Nanobody design against a bacterial WGR domain

The target was a bacterial WGR domain-containing protein, of which the sequence used here may be a single domain.

Target sequence: MDFEQAPDSFGYIVFDRTDREADARRFYMIAWQSTLLDDGAVVRVFGRKGRWKRIITTPYPSLQAAWPLIRATVKTRLRHQYRIVESG

The site lay across several strands and their adjoining loops, presenting a mixture of hydrophobic and charged side chains. The binder was a 118-residue nanobody, which met this surface with its three CDR loops and part of its framework.

Starting nanobody: QVQLQESGGGLVQPGGSLRLSCAASGSISGINVMGWYRQVPGKERELVATILPKGTTRFADSARGRFTISRGNAKNTVYLQMNNLKPEDTAVYYCWSLIISGGTEETWGQGTQVTVSS

Here is the predicted structure of the unmutated complex.
């Protein structure tokens, strides 16, 4: 996967990490939600023990501007043994 | 805004089955994650099952293998099929929705009681 250049569009990725330890059911979602213009927000949703507890919304003027955060988030989740379970 | 309406709760004997339904109404656009939580008095709500926009399902350990979650034809209705029910499944079950559309909107239903007792 080429992470260096922002794609023309991005929907969402959902990750989880299962079956390793006492709190193994961790999840993480990252989404891009744009307006009718180029600007939008990165929405990150995550939690432990099956709870969707945390929502962080970060505005950006474009997907291109947001891409470094999205790329870093994907790399970090994969490095920490999360697996992608759905994307759109 | 989205409104959620649950139905299907009740009293059932151990080993029995129940099917819960949740109808979502109102404006739904963007990314919609739906699911079910449950709450025993004196404890926090806990996630039971989630269904992602493309149909991927996820379950708490206590539900895995006994419960299934699905969306209806219009994708605005979610079902929880609960089989082989146990007394520890007794709780108020809440439909839950997270909609991501420029911002986030978390919505809860009113809850439906499930009681598993001899």

Positions are counted sequentially along each chain, not by an antibody numbering scheme. All replacements were in the nanobody, and target residues are labelled as such. Every structure and every effect of a sequence change came from computational prediction, not measurement. Each design was compared with the baseline, the best sequence up to that point.

1. The first design combined T to G at position 56 with F to Y at position 59, both in CDR2. T56 had packed against target E86 and hydrogen-bonded to it and to the backbone of target V85, while F59 only grazed target R25. The pair was computed to be unfavorable and was dropped. G56 kept just a backbone hydrogen bond to target E86, and Y59 added nothing, so losing the threonine side chain was the likelier cause.

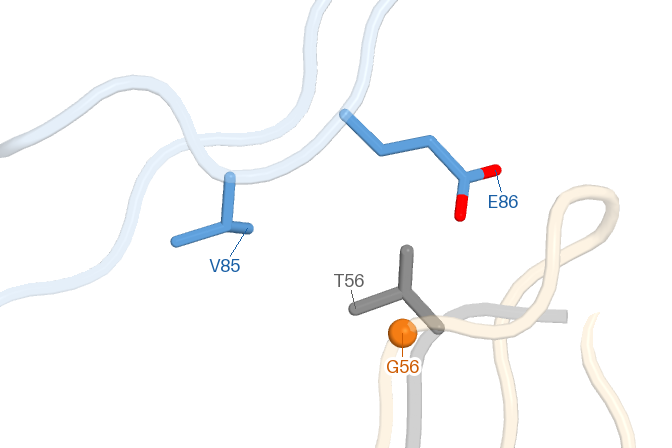
T to G at position 56 beside target V85 and E86, with the old side chain gray, the new one orange and target residues blue. Here and below, any dashes link polar atoms that lie close in one sampled model; a bond that most other predictions lack is treated as absent in the text.

2. In CDR3, S to D at position 101 accompanied T to L at position 104. S101 had brushed target Q33, and T104 had rested on target I55. This design was computed to be strongly unfavorable and was set aside. It had no reliable binding geometry, so the new charge and the added bulk could not be judged separately.

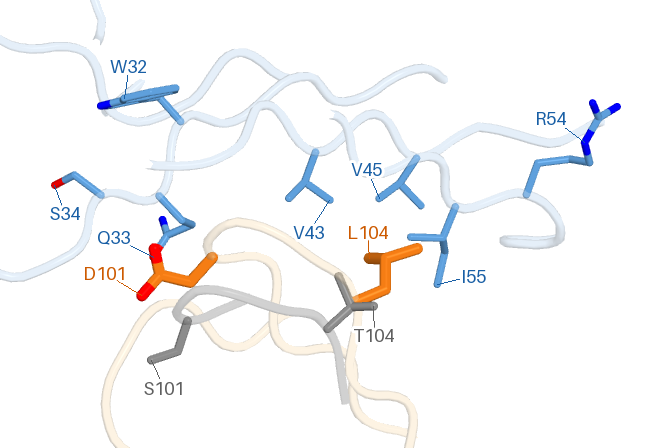
S to D at position 101 and T to L at position 104, overlaid on the baseline pose near target Q33, V43 and I55.

3. Next came R to N at position 58 and T to V at position 104. R58 had formed a salt bridge with target D16, and T104 lay against target I55. The combination was computed to be favorable and became the baseline. N58 hydrogen-bonded to target R25 and V104 still packed on target I55, although L98 eased away from target V45. Removing a positive charge near target R25 may have helped, as may giving target I55 a wholly nonpolar partner of threonine's shape.

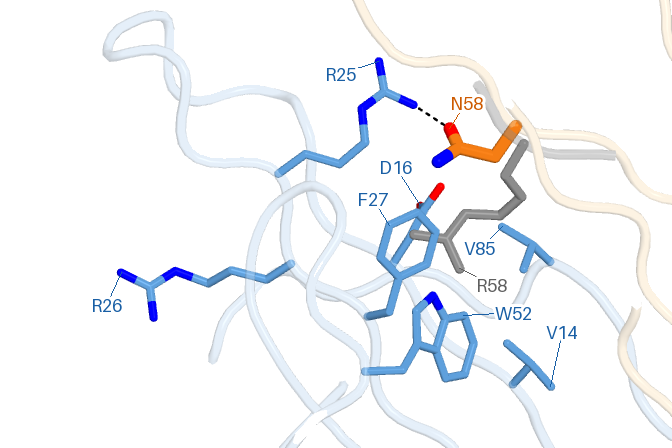
R to N at position 58, with target D16, R25 and F27.

4. P to A at position 53 was paired with T to V at position 56. P53 had packed on target Y12, and T56 had bonded to target V85 and E86. The pair was computed to be highly unfavorable, leaving the baseline in place. No dependable pose emerged. Valine lacks threonine's hydroxyl and alanine lacks proline's rigid ring, so either loss could have unsettled CDR2.

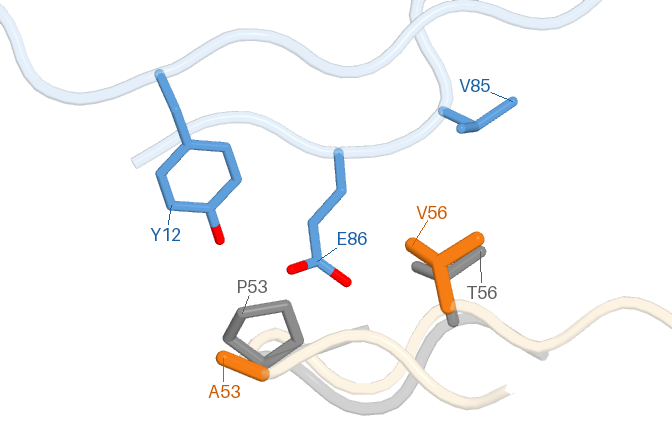
P to A at position 53 and T to V at position 56, overlaid on the baseline pose with target Y12, V85 and E86.

5. The same sites received P to N at position 53 and T to I at position 56, replacing the proline against target Y12 and the threonine against target V85 and E86. These replacements were computed to be strongly unfavorable and were discarded. The pose was again uncertain. Different substitutes giving the same result suggested that at least one original residue mattered.

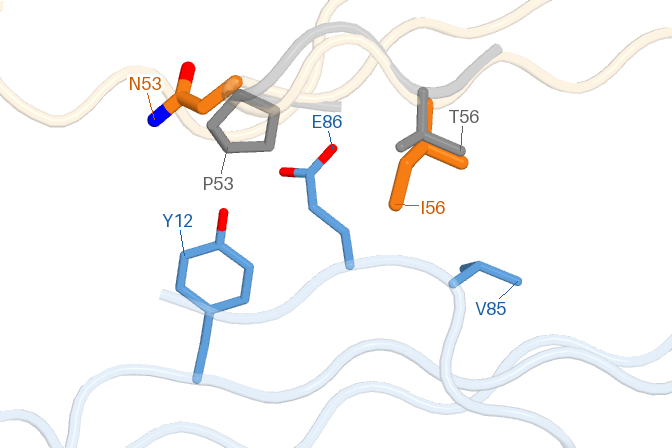
P to N at position 53 and T to I at position 56, superimposed on the baseline pose near target Y12, V85 and E86.

6. This design made K to V at position 54 and G to D at position 102. K54 had packed and hydrogen-bonded along target E86 and S87, whereas G102 scarcely reached target Q33. It was computed to be very unfavorable and was not kept. With no trustworthy pose, the cause stayed open, though valine could not have supplied lysine's reach or charge.

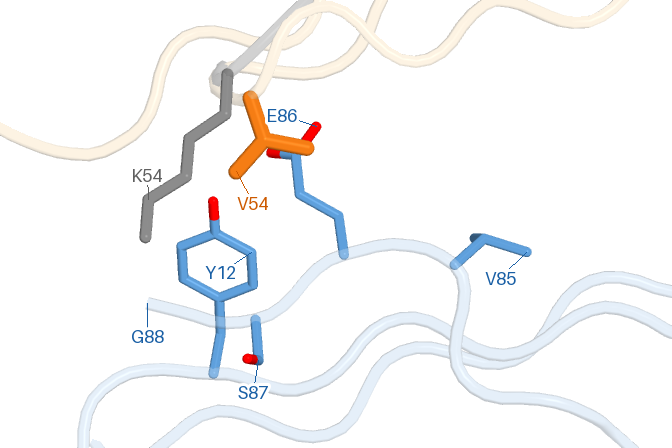
K to V at position 54, overlaid on the baseline pose beside target E86, S87 and G88.

7. L to K at position 98 was then tried alongside G to D at position 102. L98 had lightly touched target V45 and W52, and G102 had skimmed target Q33. The result was computed to be strongly unfavorable, and the baseline stood. No convincing pose was found. The aspartate shared with design 6 was a suspect, but a lysine near hydrophobic target residues could also have been costly.

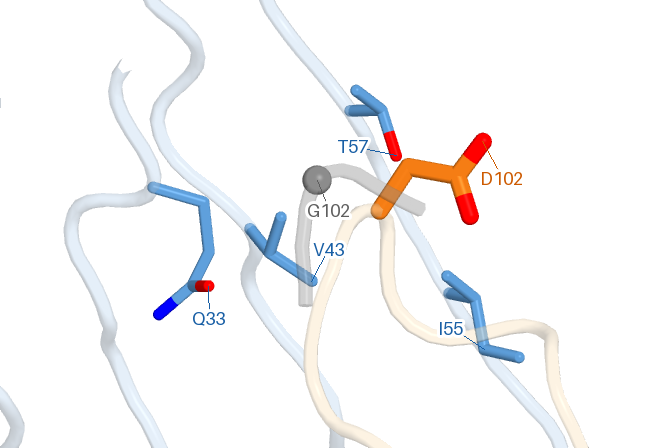
G to D at position 102, placed on the baseline pose with target Q33, V43, I55 and T57.

8. A single replacement, L to Y at position 52, altered a CDR2 residue that had packed on target V14 and E86. It was computed to be roughly neutral and was not adopted. Y52 retained target V14 and reached target M29, which V33 also picked up while I100 lost it. Framework Y37 gained contact with target K53. The larger ring apparently redistributed the packing without improving it.

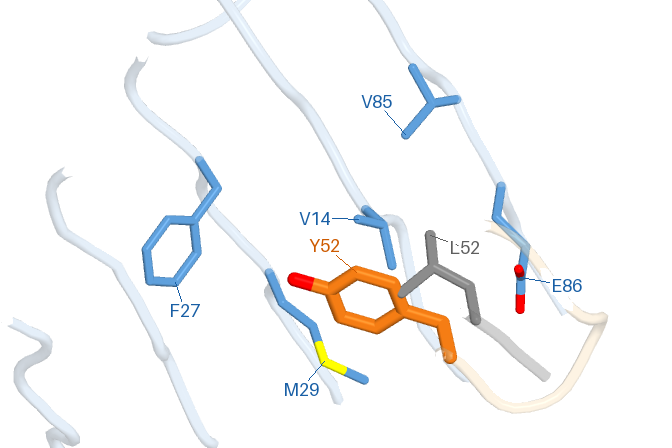
L to Y at position 52, among target V14, F27, M29 and E86.

9. L to H at position 98 came with S to G at position 101. Both old residues had made only glancing contacts, L98 with target V45 and W52, and S101 with target Q33. The pair was computed to be unfavorable and was left behind. H98 packed on target K53, I100 gained target V45, and G101 remained marginal. These contacts did not explain the decline, though glycine may have loosened the loop.

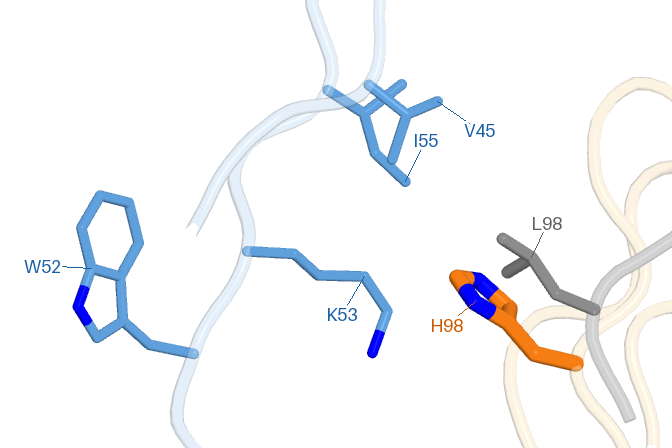
L to H at position 98, with target V45, W52 and K53.

10. In CDR2, T to L at position 56 joined N to Y at position 58. T56 had bonded to target V85 and E86, and N58 to target R25. This combination was computed to be highly unfavorable and was dropped. Y58 packed against target D16, R25 and F27, but L56 kept only packing on target V85. The lost hydrogen bonds probably outweighed the new packing, consistent with every earlier replacement of T56, although the tyrosine may have contributed.

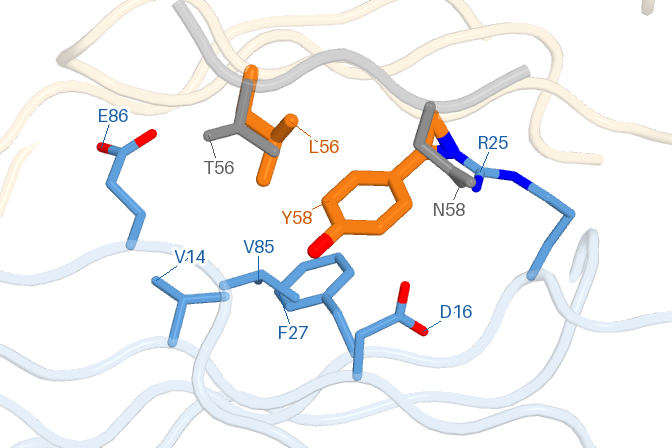
T to L at position 56 and N to Y at position 58, with target D16, R25, F27, V85 and E86.

11. V to I at position 33, in CDR1, was combined with G to R at position 102. V33 had just reached target M29, and G102 had just reached target Q33. The design was computed to be favorable, and both replacements entered the baseline. I33 still made little contact, whereas R102 packed on target Q33, T35 and G40 and formed a salt bridge with target D39. Arginine was therefore the likelier contributor. That nearby acid also offered a possible reason why the designs carrying D102 had fared poorly.

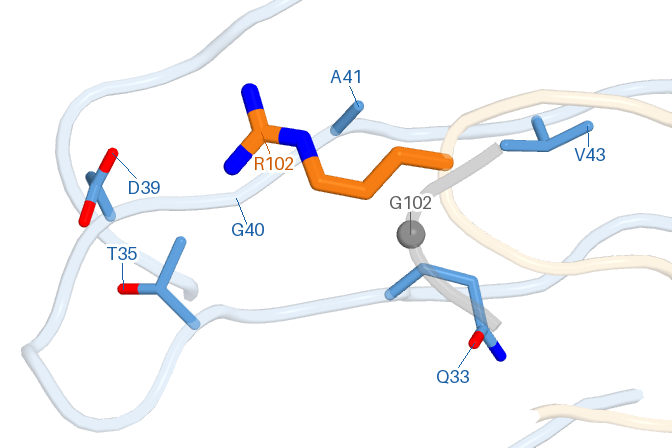
G to R at position 102, with target Q33, T35, D39 and G40.

12. G to W at position 55 was tested with S to Q at position 101. G55 had grazed target E86, and S101 had grazed target Q33 and V43. Together they were computed to be strongly unfavorable, so neither was retained. W55 and Q101 made backbone hydrogen bonds to target E86 and Q33, respectively, and I33 took over target M29 from I31. However, R102 lost its packing on target Q33 and its salt bridge. Larger side chains may have distorted the loops.

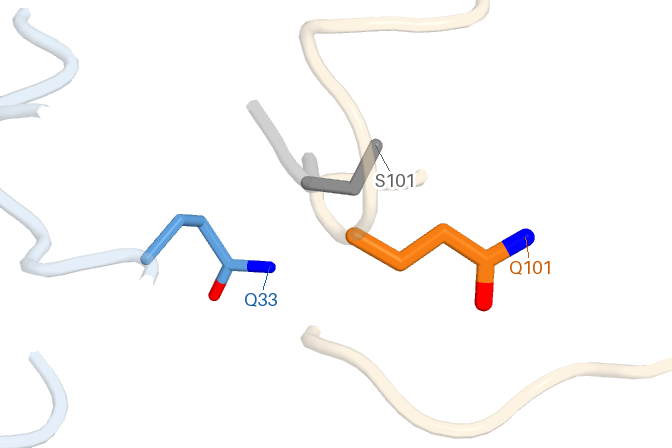
S to Q at position 101, beside target Q33.

13. L to Q at position 98 was made alone, at a residue that by then packed on target K53. It was computed to be about neutral, and leucine stayed. Q98 kept that packing and added a hydrogen bond, while small contacts elsewhere shifted in both directions. The position evidently tolerated an uncharged polar residue, with the new bond perhaps only repaying the cost of shedding water.

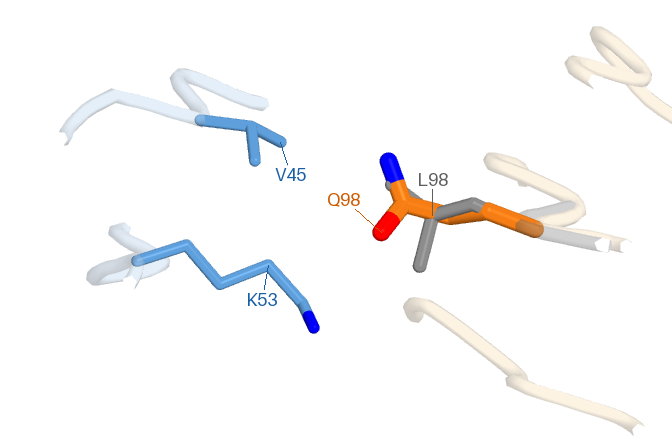
L to Q at position 98, with target V45 and K53.

14. N to I at position 58 replaced a residue that, in the current baseline, packed against and hydrogen-bonded to target K49. This lone replacement was computed to be favorable and was carried forward. I58 packed on target R25 and F27, I33 gained target W52, and Y37 hydrogen-bonded to the backbone of target G50. Isoleucine probably suited the phenyl ring and the nonpolar stem of the target arginine. The gain came despite R102 losing its salt bridge to target D39.

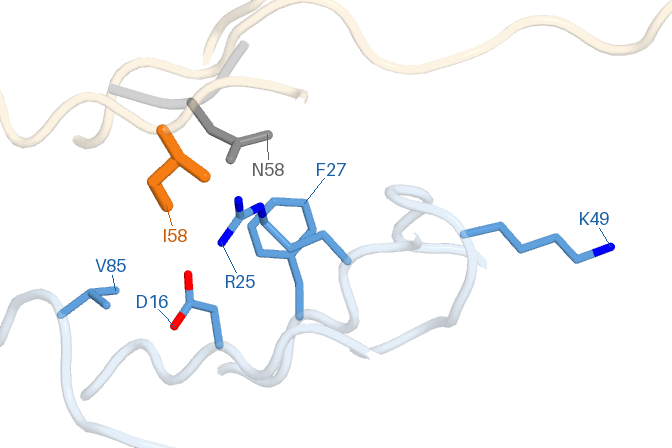
N to I at position 58, among target R25, F27 and K49.

15. L to H at position 52 changed the leucine lying against target V14 and E86. On its own, it was computed to be very unfavorable, and the baseline was kept. H52 still touched target V14, but the nanobody shifted, separating I31 from target M29, I33 from target W52, and Y37 from its backbone hydrogen bond. Since tyrosine had been tolerated, histidine's greater polarity was a likelier problem than its having a ring.

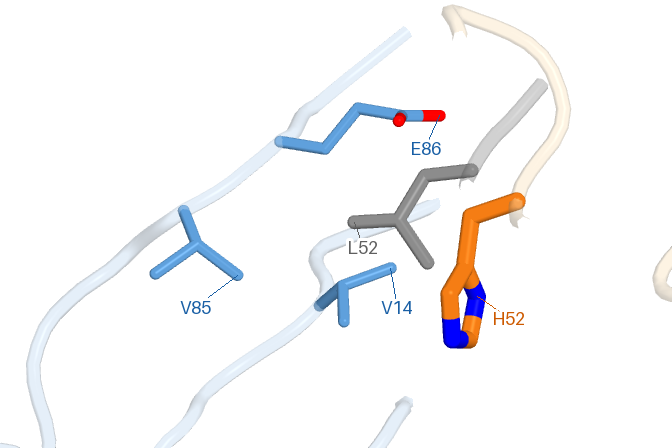
L to H at position 52, with target V14, V85 and E86.

16. K to Y at position 54 was paired with S to P at position 101. K54 had lain along target E86 and S87, and S101 had faintly touched target Q33 and V43. The pair was computed to be strongly unfavorable and was discarded. No reliable pose remained. Losing the lysine may have mattered, as in design 6, but proline could equally have bent CDR3 out of shape.

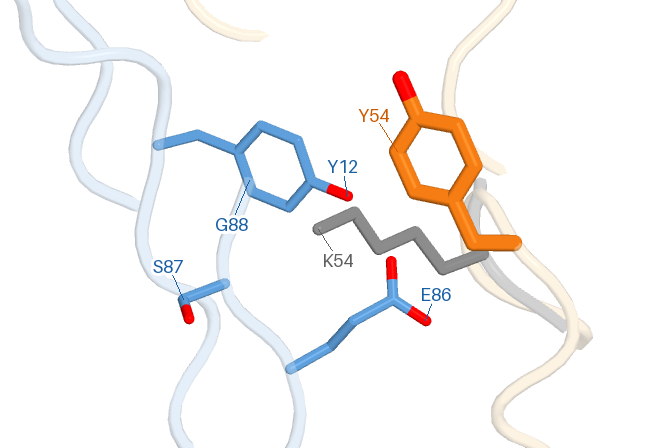
K to Y at position 54, overlaid on the baseline pose near target E86, S87 and G88.

17. R to Q at position 102 accompanied V to S at position 104. R102 had packed on target G40 and A41, and V104 on target I55. These replacements were computed to be unfavorable and were not adopted. Q102 touched target A41 and hydrogen-bonded to the backbone of target Q33, and S104 still met target I55. Elsewhere, F59 lost a backbone hydrogen bond to target R25, and E106 lost a salt bridge with target R51. The shorter side chains may have seated CDR3 less well.

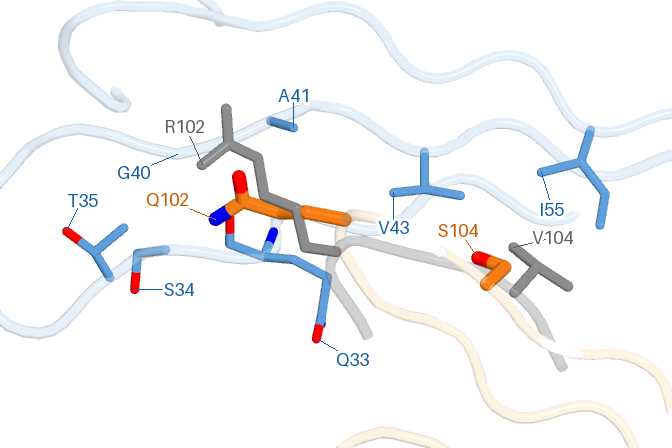
R to Q at position 102 and V to S at position 104, with target Q33, G40, A41 and I55.

The best overall was design 14, carrying V to I at position 33, R to I at position 58, G to R at position 102 and T to V at position 104. It was computed to be far more favorable than the start, with a confidently predicted interface.

Final nanobody: QVQLQESGGGLVQPGGSLRLSCAASGSISGINIMGWYRQVPGKERELVATILPKGTTIFADSARGRFTISRGNAKNTVYLQMNNLKPEDTAVYYCWSLIISRGVEETWGQGTQVTVSS

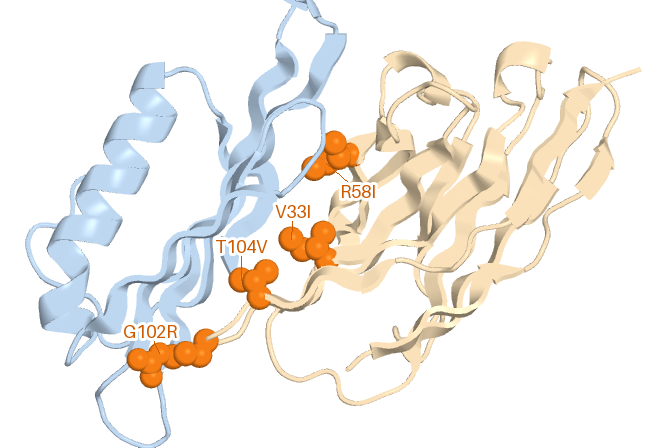
The final complex, with the target pale blue, the nanobody pale orange and side chains differing from the start shown as orange spheres.

For this target, the predictions favored a CDR2 that held the strand at target V85 to S87 through T56, with its hydroxyl, and K54, with its long side chain. Around that anchor they favored nonpolar packing: P53 on target Y12, leucine or tyrosine at position 52 on target V14, and isoleucine at position 58 on target R25 and F27, the only gain traced to a single replacement. I31, I33, W96, L98 and I100 covered the hydrophobic surface of target M29, V43 and W52, while framework Y37 and L47 met the loop at target G50. In CDR3, the favored design placed a long, basic arginine at position 102 near target D39 to A41, and a compact valine at position 104 against target I55.

The clearest thing the predictions disfavored was histidine at position 52. On the weaker evidence of paired replacements, they also argued against removing the hydroxyl at position 56, replacing P53, K54 or S101, adding bulk at position 55, and putting aspartate at position 102.